# Mutations in a nanobody directed at Ruegeria HisA1

The target was 1-(5-phosphoribosyl)-5-[(5-phosphoribosylamino)methylideneamino] imidazole-4-carboxamide isomerase 1 (hisA1) from Ruegeria sp.

Target sequence: MMIYPTMELLDGRCVTLDKGNLDAPMIWHVDPVETAKGFAEAGAEWMHLTDFNALQGDSSNQDLVEELIRTAGLPIQLGGGIRSREQAEFWIEKGVGRVVIGTMAAYDPAAVAELAKYYPDQVVLAVDVWQGQVMTEGWRKSGAWTPEAFVKAFGNAPFAGILVTDIDSDMSDLDAQLGLISGLAEQAHSPVIASGVVRSKDDISRLKYLPNISGALVGRALFNKTITLEEAMETAQPNPEPVAEFL

Starting nanobody, numbered sequentially: EVQLVESGGGLVQPGGSLTLSCAASGFTVSSNYLAWYRQAPGKKRELVAGITNNGSEVYRDSVRGRFTISRDNAKNSVYLQMNSLRAEDTAVYYCVTYTKEGNDFFDYWGQGTLVTVSS

Modelled complex:
């Protein structure tokens, strides 16, 4: 299972938001570029990056995101404010590894399915879930979709991944969160990436045994030092194959 | 003690220029995130420009290409060069930093300096 060290940006700072609350971010006193280089130095194969300014239509982080793409030393999957094919193509041309698309996909599934076909392995579908509904516009608006109907609407579209986030506080235990993610993974035609479920090393251990879960995002737990990135990646490794001594 | 003291605000005509200064004490500007925020009457504070710990720069779209953030490590100071000023740039400008003490994060704000752009 792949670990995606996750960085979230607000006003050029690494942050964590509590249930998407932009008014009271937890600010991490670290440099974004040094932090991303640290992910690469630890041996991460990908990082996930969310631009919370861009999600609000504010491109204040654009130069910093471009710098991260050039200098981090690993491929980036980028989310936040990608609302059109032109915006997705802008970031692909800048050398981003993948674009993460949620709101546009909820309003125009056919356009996003076509984008995934045109840019193989470069488009990630974001599925943000609150109380059985797909959320849009940075978790501010309940959409018209159930998660199951939303994923089904894309058919066999070749997404690089389907990023599933459970933000519903009523599904507070891990078993309920894993039930949602596992259920979507059974019907999906693309690999599922879990978001918002890793609080400790034990959560990684439980995720890696679920069928069709290809990866997990780890953000807050890295910044508050509950787990190191090396520990997360080691825990996510497949079990070693048995050694056949008798042969 | 962490202190931030802004200066350089004033009245200027549209299309003019100003340089804001922020003198810092109690920490080193080269090791901290610093930013300029502004607040117009009846509006929320908004980011204008920021400089990260390692010198990466961020700018609000409306000021990109007109404003430049910089720091001078020898003077322990941060600057905002404001060119091609517009009426909508009228606001109180604040210098801001964030620090960590133990497990707690603190924000420090200067008093602010008023910039008025008027013909």

All structures and effects on binding described here were computed, so they are plausible estimates rather than measurements.

## Step 1: N54G

The CDR2 mutation N54G was predicted to strengthen binding greatly and was carried forward. The asparagine had rested against target D31 and E34. Glycine gave up those contacts but kept the backbone hydrogen bond to D31, perhaps letting the loop turn with less strain.

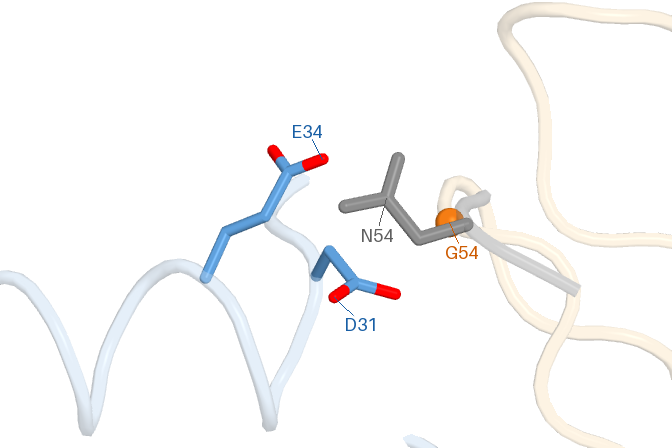
N54G beside target D31 and E34, with the old side chain gray, the new residue orange and target residues blue. The close-ups each come from a single predicted structure, whose polar contacts are dashed; the text goes by what most predictions agree on, which may be fewer bonds.

## Step 2: T52K

Predicted affinity fell sharply with T52K in CDR2, and threonine was retained. It had hydrogen-bonded to target D31 and lain against P32, whereas the lysine variant could not be placed reliably. Although its charge complemented aspartate, lysine was probably too long for this site.

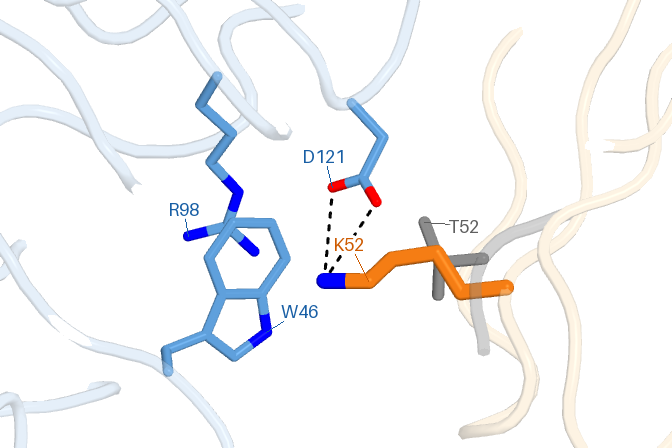
T52K near target W46, R98 and D121, with the previous binder laid onto the new pose.

## Step 3: V58T

V58T, also in CDR2, was predicted to destabilize the complex severely and was dropped. Valine had nestled against target G12 and L64; with threonine, no dependable binding mode emerged. The two side chains are similar in shape, which suggested that a hydroxyl was costly in this nonpolar contact.

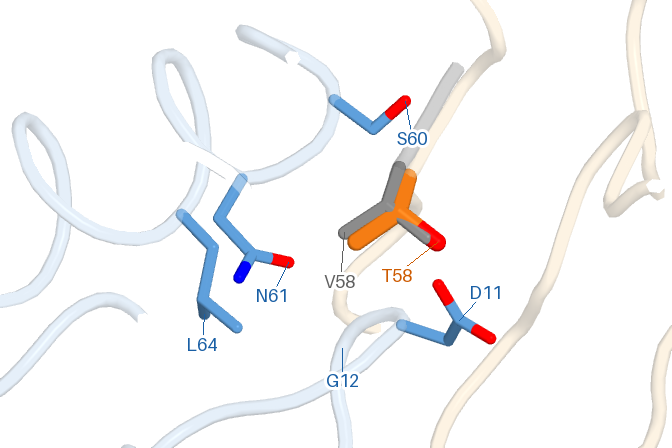
V58T among target D11, G12, S60, N61 and L64.

## Step 4: S56W and N103K

Together, S56W in CDR2 and N103K in CDR3 were expected to hurt binding badly, and neither was kept. Binder S56 had hydrogen-bonded to target E67, while N103 had no lasting partner. The variant's placement was uncertain. Replacing a small hydrogen-bonding residue with a bulky ring seemed the likelier cause, though neither mutation was tested alone.

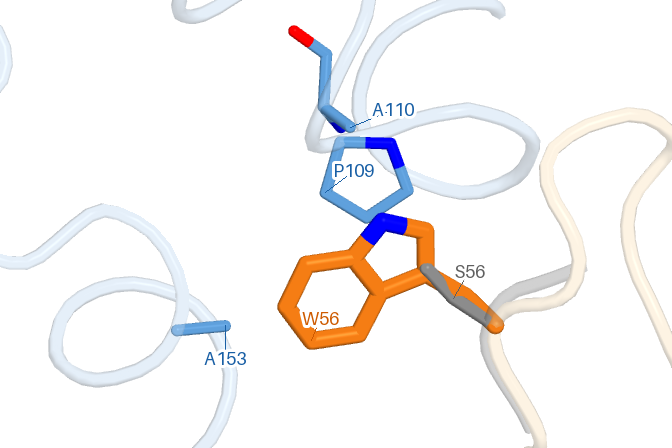
S56W near target P109, A110 and A153, with the previous binder superimposed on the new pose.

## Step 5: E57T and N103Q

Predicted affinity rose with E57T and N103Q, and this variant became the best design so far. In CDR2, E57 had grazed target D63, and T57 grazed both D63 and L64. Binder residue 103 made no consistent contact in either form. The contacts explained little, although removing a negative charge near D63 may have eased repulsion.

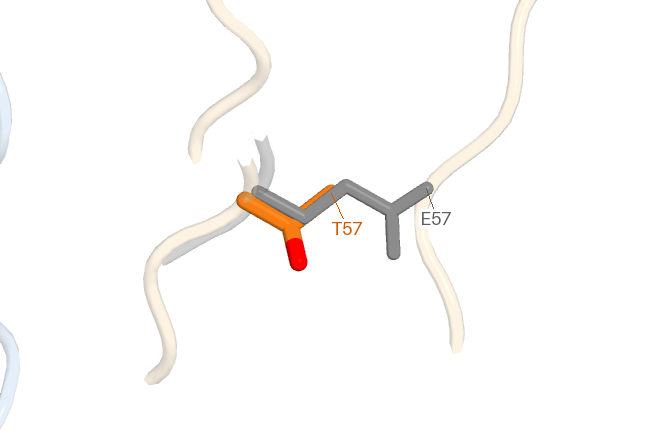
E57T, with no target residue near enough to be drawn.

## Step 6: V58N and K100N

The predicted effect of V58N with K100N was strongly negative, so both were discarded. Binder V58 had contacted target G12 and L64, while K100 in CDR3 had no stable contact by this stage. The new complex could not be modelled with confidence. As with V58T, polarity at position 58 was a plausible cause, but K100N may have contributed.

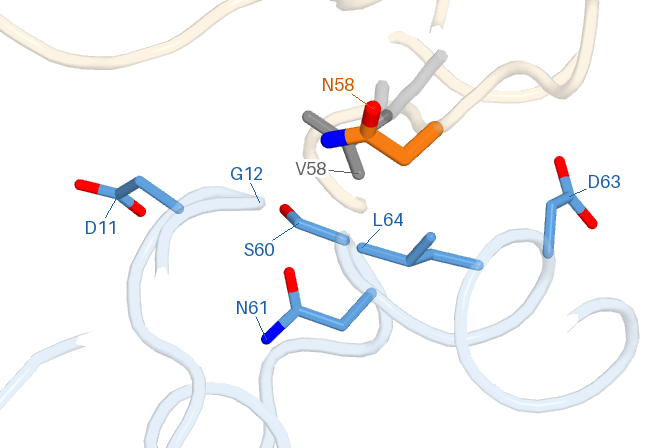
V58N among target residues including G12, S60, D63 and L64.

## Step 7: K100T and F105W

The CDR3 pair K100T and F105W was predicted to stabilize the complex and joined the best design so far. Unlike the lysine, T100 hydrogen-bonded to the backbone of target I27 and H29. Binder F105 had leaned on target W28 and H29; tryptophan instead lay along P25, M26 and I27 and hydrogen-bonded to the P25 backbone. Both new side chains offered donors suited to an exposed loop backbone, and either could have accounted for the gain.

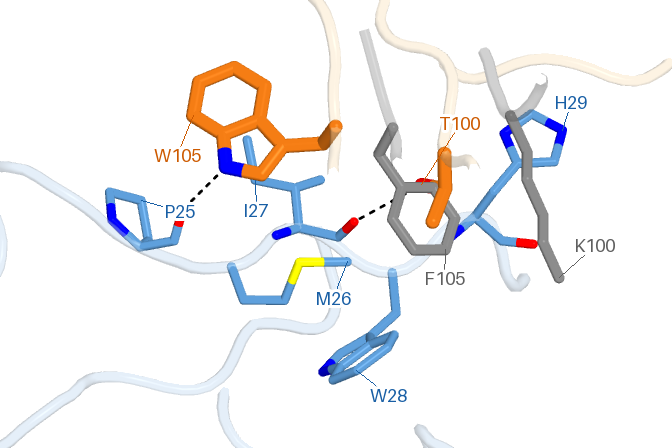
K100T and F105W along the target loop from P25 to H29.

## Step 8: G55H and Y98W

G55H in CDR2 and Y98W in CDR3 were together predicted to weaken binding and were set aside. Tryptophan preserved the tyrosine's packing against target R13 and I27 but lost its hydrogen bond to R13. Histidine lost the glycine's faint contact with target D31. Elsewhere, packing shifted and binder T100 lost its bonds to the target backbone. The missing hydrogen bonds may have mattered, as may the loss of a flexible glycine.

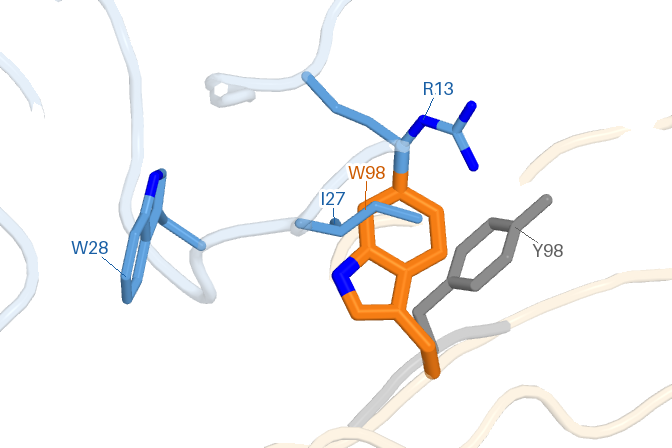
Y98W beside target R13, I27 and W28.

## Step 9: N53Y and S56Y

With N53Y and S56Y in CDR2, predicted affinity fell, and the pair was rejected. Binder N53 had touched only target D31, whereas Y53 spanned H29 to D31 and hydrogen-bonded to H29. Y56 lay against target V33 and E67 but lacked the serine's hydrogen bond to E67. Binder N32, Y33 and T100 each lost a contact too, suggesting that the added rings disturbed the surrounding fit.

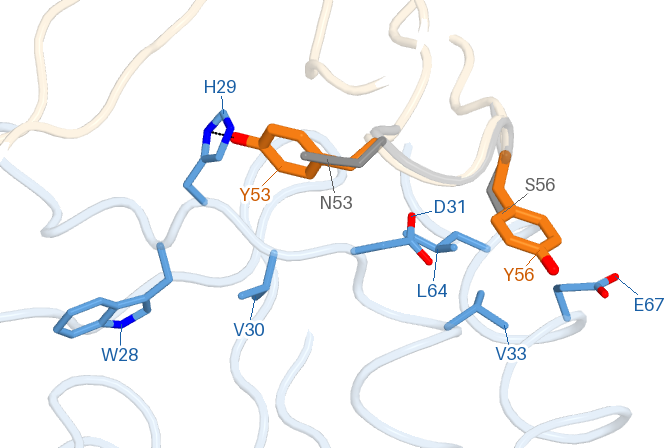
N53Y and S56Y with target residues including H29, D31, V33 and E67.

## Step 10: N53H and D104L

N53H with the CDR3 mutation D104L left predicted affinity about level, and neither was adopted. Histidine extended the contact with target D31 to H29 and V30, hydrogen-bonding to H29 and the V30 backbone. Leucine lost the aspartate's marginal contact with target M26. Binder T100 again lost its hydrogen bonds, so gains and losses may have cancelled.

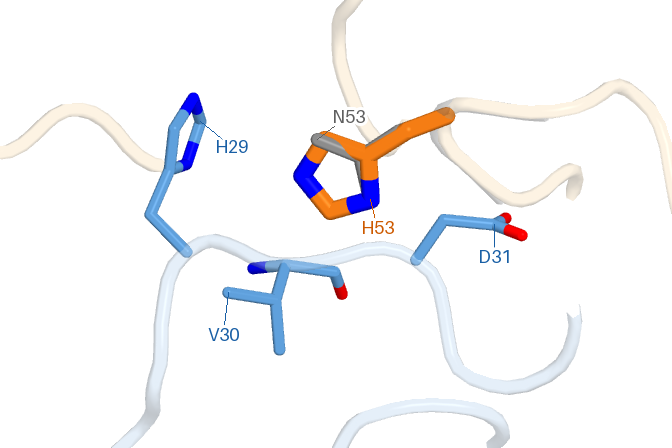
N53H beside target H29, V30 and D31.

## Step 11: N53Q and D104Q

N53Q and D104Q were expected to help slightly, and both entered the best design so far. Like the residues they replaced, Q53 rested on target D31 and Q104 only brushed M26. The contacts did not explain the small gain.

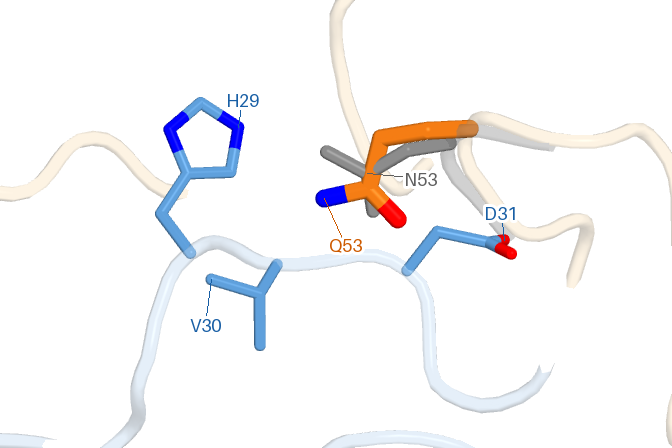
N53Q next to target H29, V30 and D31.

## Step 12: Q103L

The predicted effect of Q103L was roughly neutral, so glutamine stayed. By now Q103 lay against target N224, and leucine reached W28 as well. The extra nonpolar contact apparently brought no net benefit.

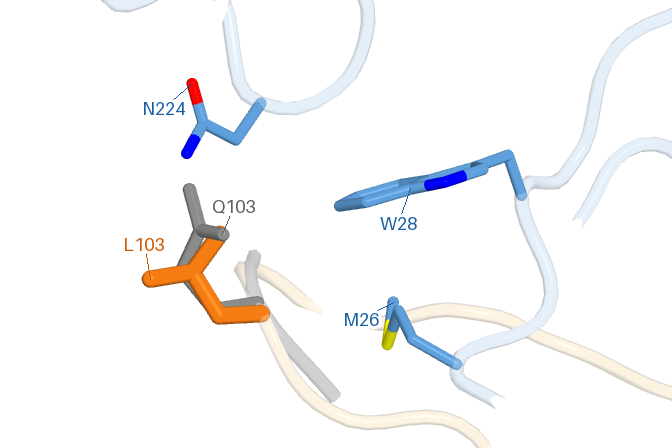
Q103L near target M26, W28 and N224.

## Step 13: V58M

Predicted affinity hardly moved with V58M, and valine was retained. Valine had contacted target G12, S60 and L64; methionine kept only G12, while binder Q53 and T100 gained contacts. Set against threonine and asparagine, this suggested that nonpolar character mattered more here than exact shape.

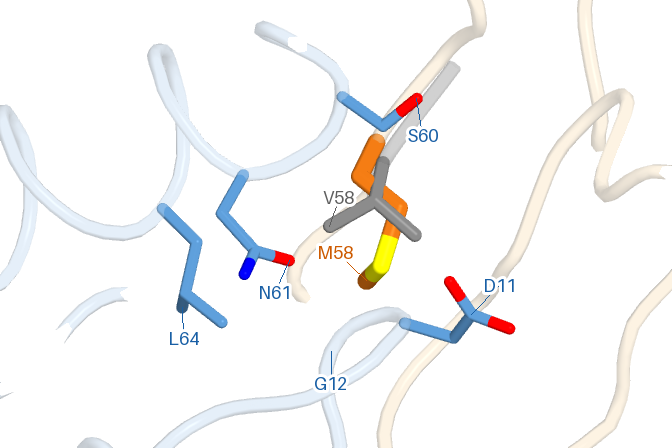
V58M among target D11, G12, S60, N61 and L64.

## Step 14: N32H and W105V

N32H in CDR1 with W105V was predicted to leave binding essentially unchanged and was not kept. Histidine pressed against target H29, which asparagine had only skimmed. Valine lost the tryptophan's hydrogen bond to target P25 and its packing, keeping just a light touch on I27. The mutations may have offset each other, or tryptophan may have mattered less than its contacts implied.

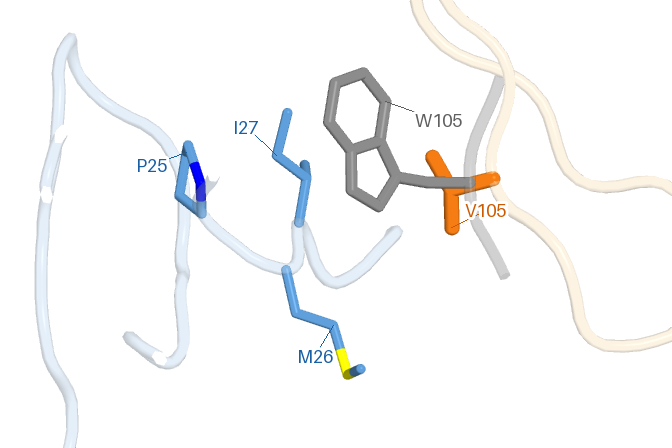
W105V beside target P25, M26 and I27.

## The final design and what the predictions favored

The best design overall came from step 11 and carried N53Q, N54G, E57T, K100T, N103Q, D104Q and F105W. Its predicted binding was far stronger than that of the start, and its interface was modelled with confidence.

Final sequence: EVQLVESGGGLVQPGGSLTLSCAASGFTVSSNYLAWYRQAPGKKRELVAGITQGGSTVYRDSVRGRFTISRDNAKNSVYLQMNSLRAEDTAVYYCVTYTTEGQQWFDYWGQGTLVTVSS

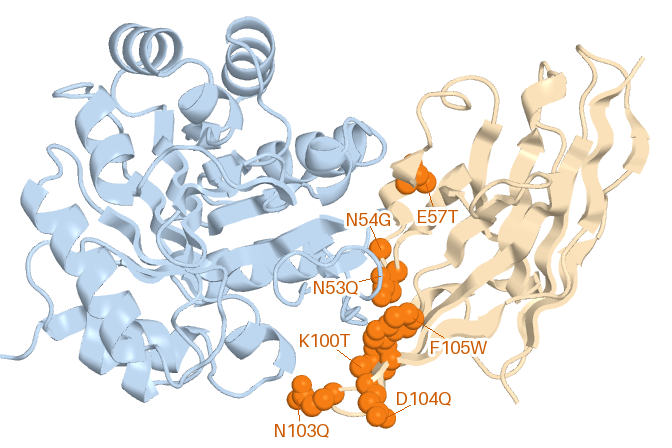
The final complex, with the target pale blue, the binder pale orange and side chains differing from the start as orange spheres.

The predictions favored compact residues at key CDR2 positions: threonine at 52 to hydrogen-bond with target D31, glycine at 54, serine at 56 to bond with target E67, and a nonpolar residue at 58 against target G12 and L64. In CDR3, they favored tyrosine at 98, bonded to target R13, and the pairing of T100 with W105, although the T100 hydrogen bonds did not persist in the final model. Binder Y33 and Y37 bonded to target D11, Y59 and D61 to target S60 and S59, and R64 formed a salt bridge with target D63; none of these was varied.

Binder positions 53, 103 and 104 appeared more tolerant. The predictions argued against lysine at 52 and polar residues at 58 and, on the less direct evidence of paired mutations, against aromatic rings at 56 and the combination of H55 with W98.